Biochemist: The target is a PAS domain-containing protein from Parvibaculaceae, possibly just one domain of it: MLATDTSATDLPELEEGIALSHRSQAFLAYWNDVRGASKIPAADDVRPSDFISLLPYVRYLRWDGAGSLVFKVWGTALADWMNADLTGRNVFDLLPESERAAEQVRLKNLHSLPCGFVQQRRVTDISGMTRLFEFLTLPVAAGSDGQLRMIGPGSFVDAVPGERVELADDPKTVIHSFRYLDLGFGVPA

The starting design is a 94-residue minibinder: SRYIEEVREVKEKLLEFIREAEEENGKRDNKKPRKVVKFMLEAFQDFAKFFLFLLDDDDDDDGDDTDKDIAELSELFEEAKAEVENYLGVPADR

Folding the sequences together gives this model.
Amino acid sequence: MLATDTSATDLPELEEGIALSHRSQAFLAYWNDVRGASKIPAADDVRPSDFISLLPYVRYLRWDGAGSLVFKVWGTALADWMNADLTGRNVFDLLPESERAAEQVRLKNLHSLPCGFVQQRRVTDISGMTRLFEFLTLPVAAGSDGQLRMIGPGSFVDAVPGERVELADDPKTVIHSFRYLDLGFGVPA
Amino acid sequence: SRYIEEVREVKEKLLEFIREAEEENGKRDNKKPRKVVKFMLEAFQDFAKFFLFLLDDDDDDDGDDTDKDIAELSELFEEAKAEVENYLGVPADR
């Protein structure tokens, strides 16, 4: 139980009527199927062979103690887009310092209800164009290691299908909008 | 162990798709199989990374079995990569 007084009210909400990308919708459907009647899927039930078509766009994260959330898998399509393989990196080291504390609270909240987390981040490509990148993040139960996990895909929401977006080395992203996703158990206040 | 068998099965499906695509390419110019093969290699790479994480997350009281599985997984991945790169016309070591 991770009840806190921090909430999504510190960030702009996603605009009403913005649907999840098709990739996020497909992954959410998979996530709901694999958990079945449980609130979240067991770690051993999240098997990449069951979503191989989405896998290059997916990252899988695990908590490594307080303040450390590590990408255990950073999909190859994400690596191509971000011009970086973030596998092994701590998420909070990659965020602007002004976002770190709030993001830690939001990501910890995923397991308290549970709920999902959808964010759009602004990023500038090498041509100087600002692009919007969507992340869907869904909770996964701890494995035998006792460490809570989360998983989800990423997409450029303003790119045409098949478009290659190229970012500079070590690109900076900035939160644009965010909402919790009600998985049937409510969302944080 | 159990992960290696899943990886081997996915590799064989990828190689079968490449063989079928090569047969069709010889009959006519078709760009769709090349896009699919490239995507399948990317998915296979991420599939292998996922299982490397699962292997590393296990209790490593017996490191010899884990090291053997990692070596076999790496070999299966390199074999698949070489076949895909040969199909795409990119050298296997690039």

Where do they meet?

Structural biologist: All structures and binding effects here are computed, not measured. The binder's second helix lies across a hydrophobic patch formed by target Pro48, Ile52, Leu55, Pro56, Tyr60 and Val73. Around it are the target's exposed Trp74 and Thr76 backbone and its charged Arg62, Asp80, Asp85 and Arg149. The binder's first helix reaches target Arg47 and Ile52.

Biochemist: What does p.Glu42Lys/p.Ala43Ser/p.Phe53Leu do to the binder?

Structural biologist: Computed binding stays about level, so the starting design remains the parent sequence. Binder Lys42 replaces a like-charge approach to target Asp80 with a salt bridge, and Ser43 hydrogen-bonds to the target's Ile52 backbone. The smaller binder Leu53 still touches target Tyr60 and Lys72 but loses Arg62 and Arg149. Gains and losses may cancel.

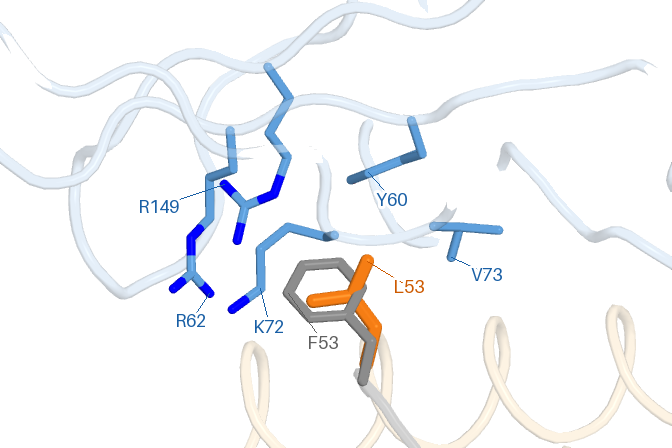
Binder p.Phe53Leu near target Tyr60, Arg62, Lys72 and Arg149, with the old side chain gray, the new one orange and target residues blue. These views use one predicted model apiece and draw its polar contacts as dashes; some don't hold up in repeat predictions, and the text doesn't count them.

Biochemist: How about p.Asp46Thr/p.Phe50Tyr?

Structural biologist: This mutant is a better predicted binder and becomes the parent sequence. Binder Thr46 keeps the aspartate's hydrogen bonds to target Thr76 and adds Pro56 to its contacts with Leu55 and Gly75. A neutral side chain with a methyl group probably suits that partly hydrophobic spot. Binder Tyr50 rests on target Pro48, Tyr60 and Val73 as phenylalanine did, and adds a hydrogen bond to the Val46 backbone. Either change could be responsible.

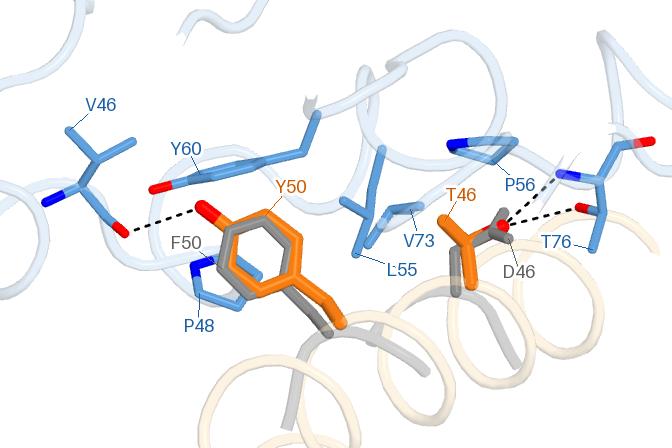
Binder p.Asp46Thr/p.Phe50Tyr among target Val46, Pro48, Leu55, Pro56, Tyr60 and Thr76.

Biochemist: And p.Phe39Gln/p.Glu42Ala/p.Ala43Leu?

Structural biologist: Computed binding goes down, and the parent sequence stands. In the parent, binder Phe39 covers target Ser53, Pro56 and Tyr57, Glu42 has a backbone hydrogen bond to target Thr76, and Ala43 touches target Pro56. The mutant cannot be placed reliably, so its contacts are unknown. Leucine may be too large for alanine's space.

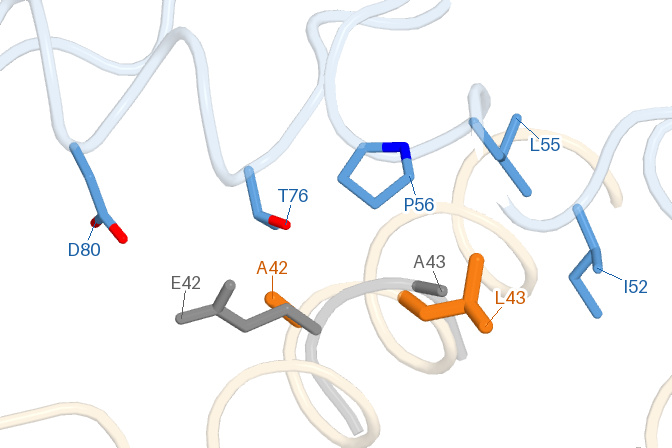
Binder p.Glu42Ala/p.Ala43Leu beside target Ile52, Pro56, Thr76 and Asp80.

Biochemist: What happens with p.Val10Phe/p.Phe39Ser?

Structural biologist: Predicted binding hardly moves, and neither change is kept. Binder Phe10 retains valine's contact with target Ile52 but not Ser49. Binder Ser39 gives up all of the ring's contacts, while binder Phe51 picks up target Pro48. The ring at 39 seems dispensable, unless something here compensates.

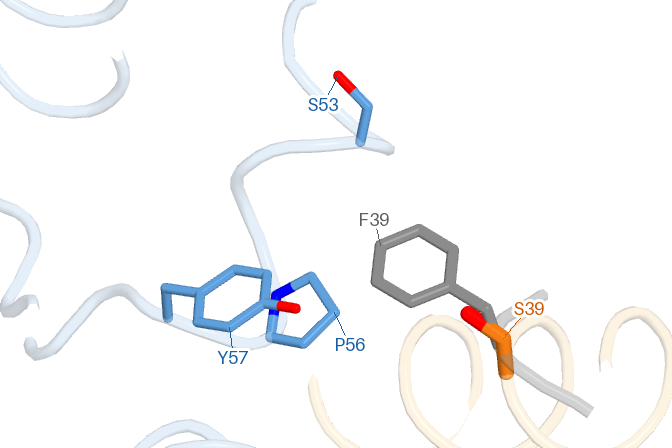
Binder p.Phe39Ser opposite target Ser53, Pro56 and Tyr57.

Biochemist: What about p.Glu6Phe/p.Lys49Gln/p.Tyr50Ala?

Structural biologist: It is a far poorer predicted binder, with no trustworthy placement, and is dropped. Binder Glu6 only grazes the target in the parent sequence, but Lys49 forms a salt bridge with target Asp85 and hydrogen bonds to Thr87 and the Trp74 backbone. Glutamine lacks that charge, and alanine cannot fill the space of binder Tyr50. Those two losses are the likeliest causes.

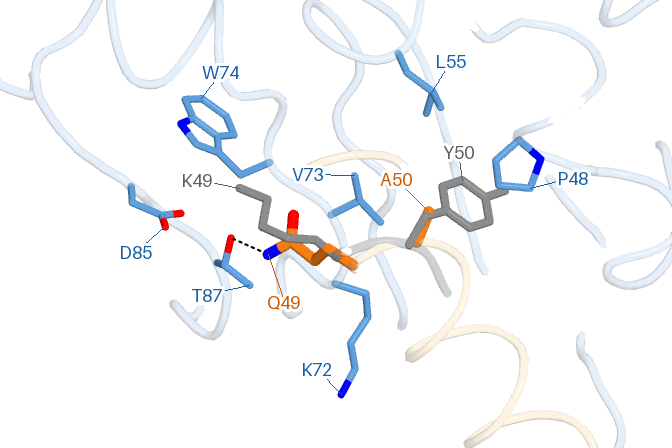
Binder p.Lys49Gln/p.Tyr50Ala near target Pro48, Val73, Trp74, Asp85 and Thr87.

Biochemist: How does p.Lys35Glu/p.Glu42Asn/p.Ala43Val fare?

Structural biologist: Computed binding goes up, making this the new parent sequence. Binder Asn42 removes the negative charge near target Asp80, lies against Pro56 and Thr76, and gains another hydrogen bond to Thr76. Binder Val43 reaches target Ile52 as well as Pro56, plausibly filling space that alanine leaves. Binder position 35 has no stable contact before or after, so I suspect the other two changes, though neither is isolated.

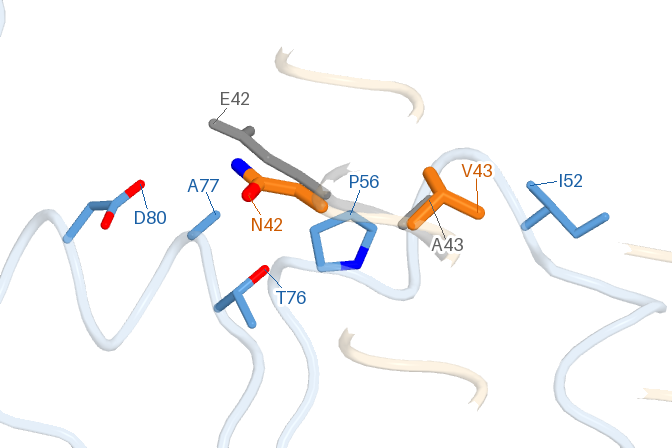
Binder p.Glu42Asn/p.Ala43Val against target Ile52, Pro56, Thr76 and Asp80.

Biochemist: What comes of p.Met40Pro/p.Glu83Leu?

Structural biologist: The mutant is a far better predicted binder and takes over as the parent sequence. Neither binder position, in the second and third helices respectively, holds a contact with the target before or after. Elsewhere, binder Arg2 and Glu6 settle against target Arg47, Glu6 also meets target Pro48, and binder Phe47 loses target Ser49. Proline often bends a helix, so the binder may be subtly reshaped, but the contacts do not establish the cause.

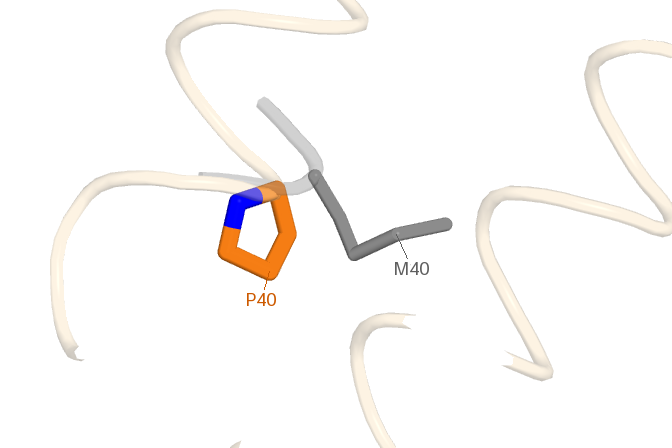
Binder p.Met40Pro, with no target residue near enough to draw.

Biochemist: And p.Lys13Asp/p.Phe17Leu, in the first helix?

Structural biologist: There is little change in computed binding, so the parent sequence stays. Binder Asp13 touches target Ile52 as lysine did. Binder Leu17 only brushes Ile52, whereas phenylalanine covers both it and target Ser53. Binder Arg2 trades target Arg47 for a salt bridge with Asp44. This edge appears tolerant.

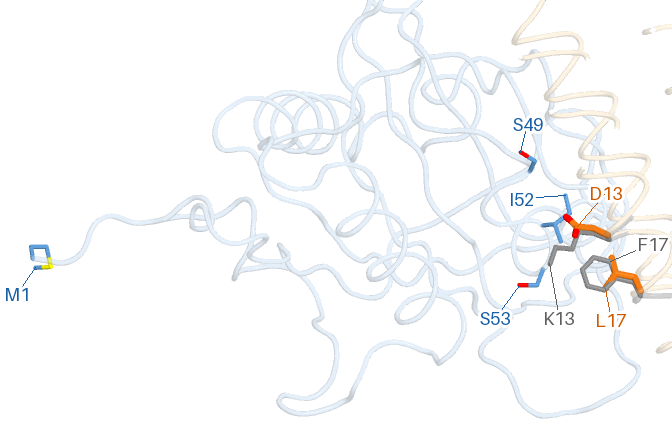
Binder p.Lys13Asp/p.Phe17Leu near target Ser49, Ile52 and Ser53.

Biochemist: What does p.Glu9Ile/p.Phe17Val/p.Phe47Leu give?

Structural biologist: A much poorer predicted binder, which is set aside. Binder Ile9 removes a like charge near target Asp50, but neither it nor Val17 holds on to the target. Binder Leu47 keeps phenylalanine's partners, target Pro48 and Leu55, while binder Arg2 and Glu6 lose target Arg47. Less bulk at 17 and 47 might alter how the helices sit.

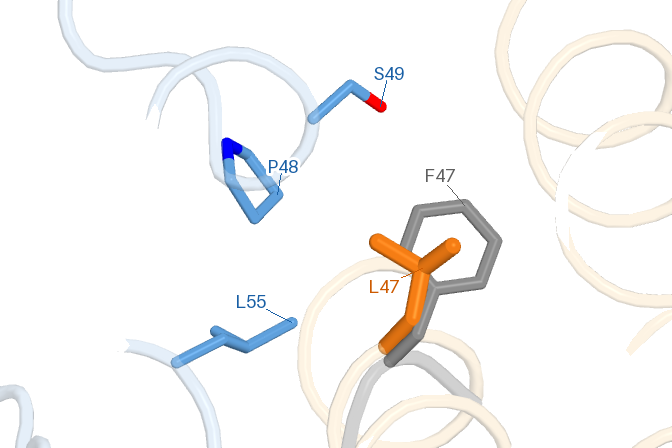
Binder p.Phe47Leu beside target Pro48, Ser49 and Leu55.

Biochemist: And p.Arg34Asn/p.Phe47Leu/p.Asn86Glu?

Structural biologist: Computed binding goes down sharply, leaving the parent sequence in place. Binder Asn34 loses arginine's like-charge contact with target Arg164, and binder position 86 stays off the interface. Binder Leu47 again touches target Pro48 and Leu55. Its recurrence suggests that the ring matters, although the contacts do not show why.

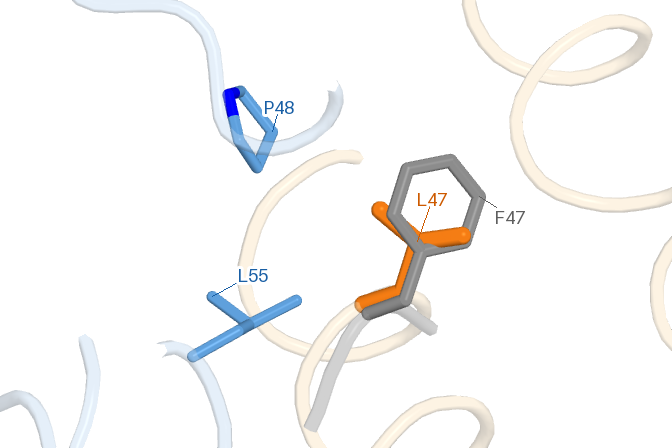
Binder p.Phe47Leu with target Pro48 and Leu55.

Biochemist: What is the result for p.Glu9Arg/p.Val43Tyr?

Structural biologist: It is a poorer predicted binder and is not kept. Binder Arg9 turns repulsion from target Asp50 into a salt bridge. However, binder Tyr43 exchanges target Pro56 for Leu55, binder Val10 loses target Ile52, and binder Phe17 loses target Ser53. The large ring may push neighbors away, consistent with the earlier decline involving Leu43.

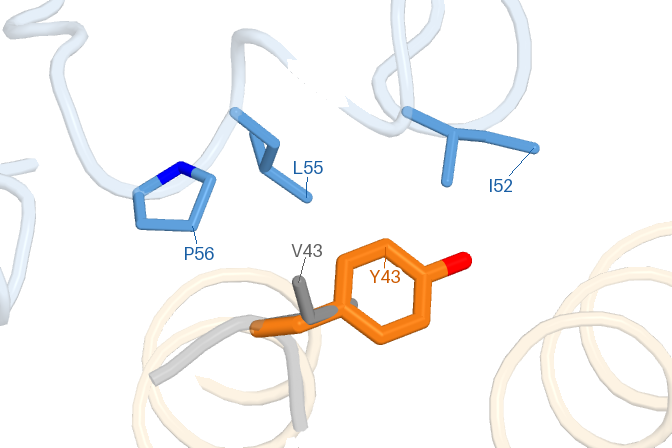
Binder p.Val43Tyr beside target Ile52, Leu55 and Pro56.

Biochemist: How about p.Pro33Lys/p.Asn42Tyr?

Structural biologist: It is a comparable predicted binder, and the parent sequence is retained. Binder Lys33, in a loop, loses proline's faint touch on target Pro161 and Gly162. Binder Tyr42 spreads onto target Ala77 and Asp80, keeping asparagine's hydrogen bond to Asp80 but only the backbone one to Thr76. There seems to be room for a ring here, without a net gain.

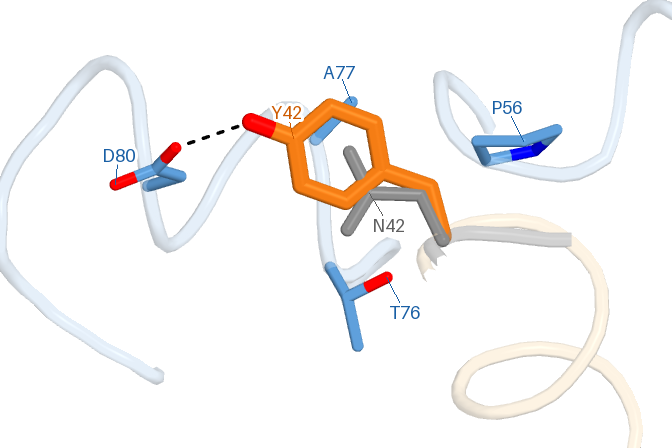
Binder p.Asn42Tyr over target Pro56, Thr76, Ala77 and Asp80.

Biochemist: What follows from p.Thr46Leu/p.Asp57Trp?

Structural biologist: Computed binding goes down steeply, the binder's position becomes uncertain, and the mutant is discarded. Leucine lacks the hydroxyl that binder Thr46 offers target Thr76, and tryptophan cannot replace the salt bridges from binder Asp57 to target Arg62 and Arg149. Both also add bulk, so either could be the cause.

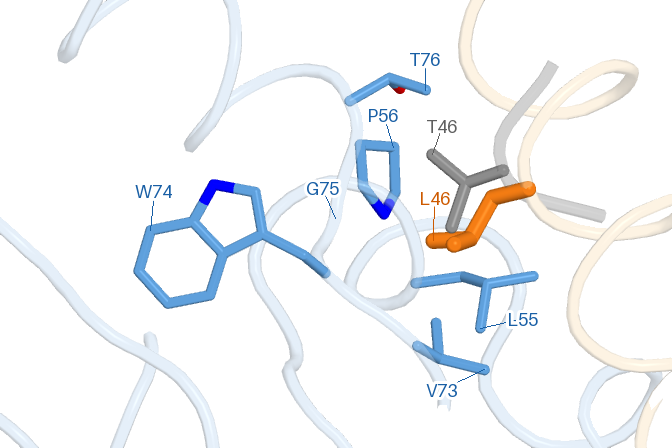
Binder p.Thr46Leu near target Leu55, Pro56, Gly75 and Thr76.

Biochemist: And p.Pro33Val/p.Gln45Glu?

Structural biologist: This is a far poorer predicted binder, so neither change carries forward. Binder Val33 has no lasting contact, and Glu45 touches target Thr76 just as glutamine did. Binder Arg2 and Glu6 no longer lie against target Arg47. Since lysine is tolerated at 33, I suspect the added negative charge, given the target's acidic rim, but the local contacts leave the drop unexplained.

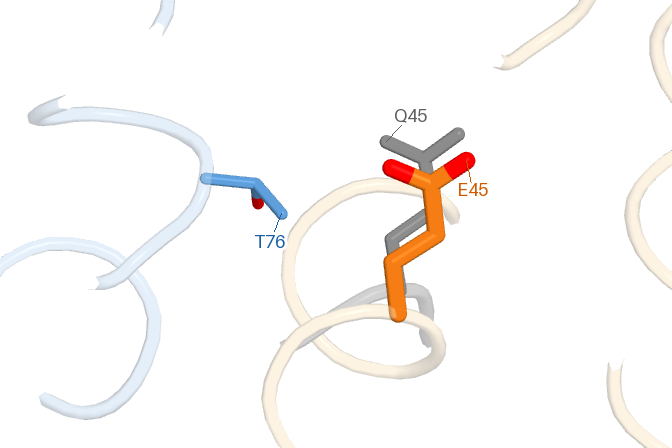
Binder p.Gln45Glu next to target Thr76.

Biochemist: What about p.Arg34Asn/p.Asn42Glu/p.Phe47Met?

Structural biologist: Computed binding goes down a long way, and the parent sequence holds. Binder Glu42 brings a negative charge back beside target Asp80 and loses asparagine's side-chain hydrogen bonds. Binder Asn34 loses target Arg164, while Met47 keeps target Pro48 and Leu55. Every mutant lacking binder Phe47 is predicted to fare much worse, though always with other changes, twice including Asn34.

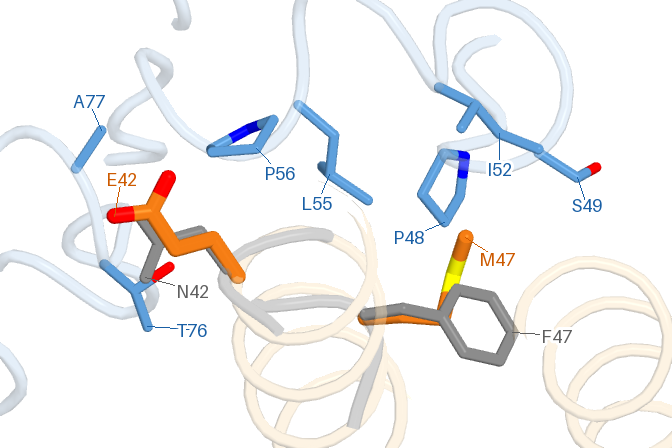
Binder p.Asn42Glu/p.Phe47Met near target Pro48, Leu55, Pro56 and Thr76.

Biochemist: And p.Phe17Tyr/p.Asn42His?

Structural biologist: Predicted binding is essentially unchanged, and the parent sequence stays. Binder Tyr17 keeps phenylalanine's contacts with target Ile52 and Ser53. Binder His42 preserves the hydrogen bonds to target Thr76 and rests on Ala77 and Asp80, but loses the hydrogen bond to Asp80. Both look like fair substitutes.

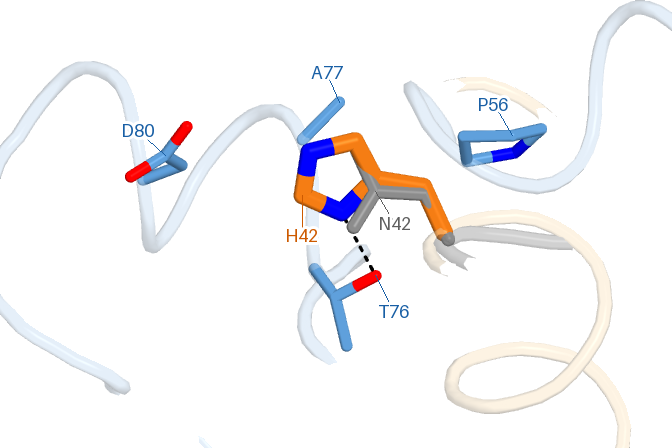
Binder p.Asn42His against target Pro56, Thr76, Ala77 and Asp80.

Biochemist: Which design is best overall?

Structural biologist: The one carrying p.Lys35Glu/p.Met40Pro/p.Glu42Asn/p.Ala43Val/p.Asp46Thr/p.Phe50Tyr/p.Glu83Leu: SRYIEEVREVKEKLLEFIREAEEENGKRDNKKPREVVKFPLNVFQTFAKYFLFLLDDDDDDDGDDTDKDIAELSELFEEAKALVENYLGVPADR

It is a far better predicted binder than the start, with a confidently modelled interface. In that model, binder Glu35 also forms a salt bridge with target Arg23, and binder Lys38 with target Asp80.

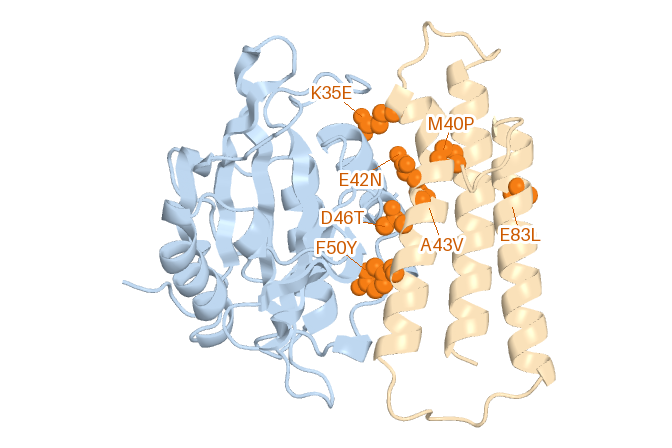
The final complex, with the target pale blue, the binder pale orange and side chains that differ from the start as orange spheres.

Biochemist: So what does this target want from a binder?

Structural biologist: The predictions favor a helix with aromatic side chains at binder 47 and 50 over target Pro48 and Leu55, a compact valine at 43, and threonine at 46 bonding to target Thr76. Binder 42 does well with an uncharged hydrogen-bonding residue. At the rim, they favor binder Lys49 facing target Asp85 and binder Asp57 facing target Arg62 and Arg149. They also favor binder Pro40 with Leu83, neither of which touches the target.

They disfavor large side chains at binder 43 or 46, negative charge at 42 and perhaps 45, and losing the rings at 47 and 50. Because the changes always come in groups, each single-position preference remains an inference.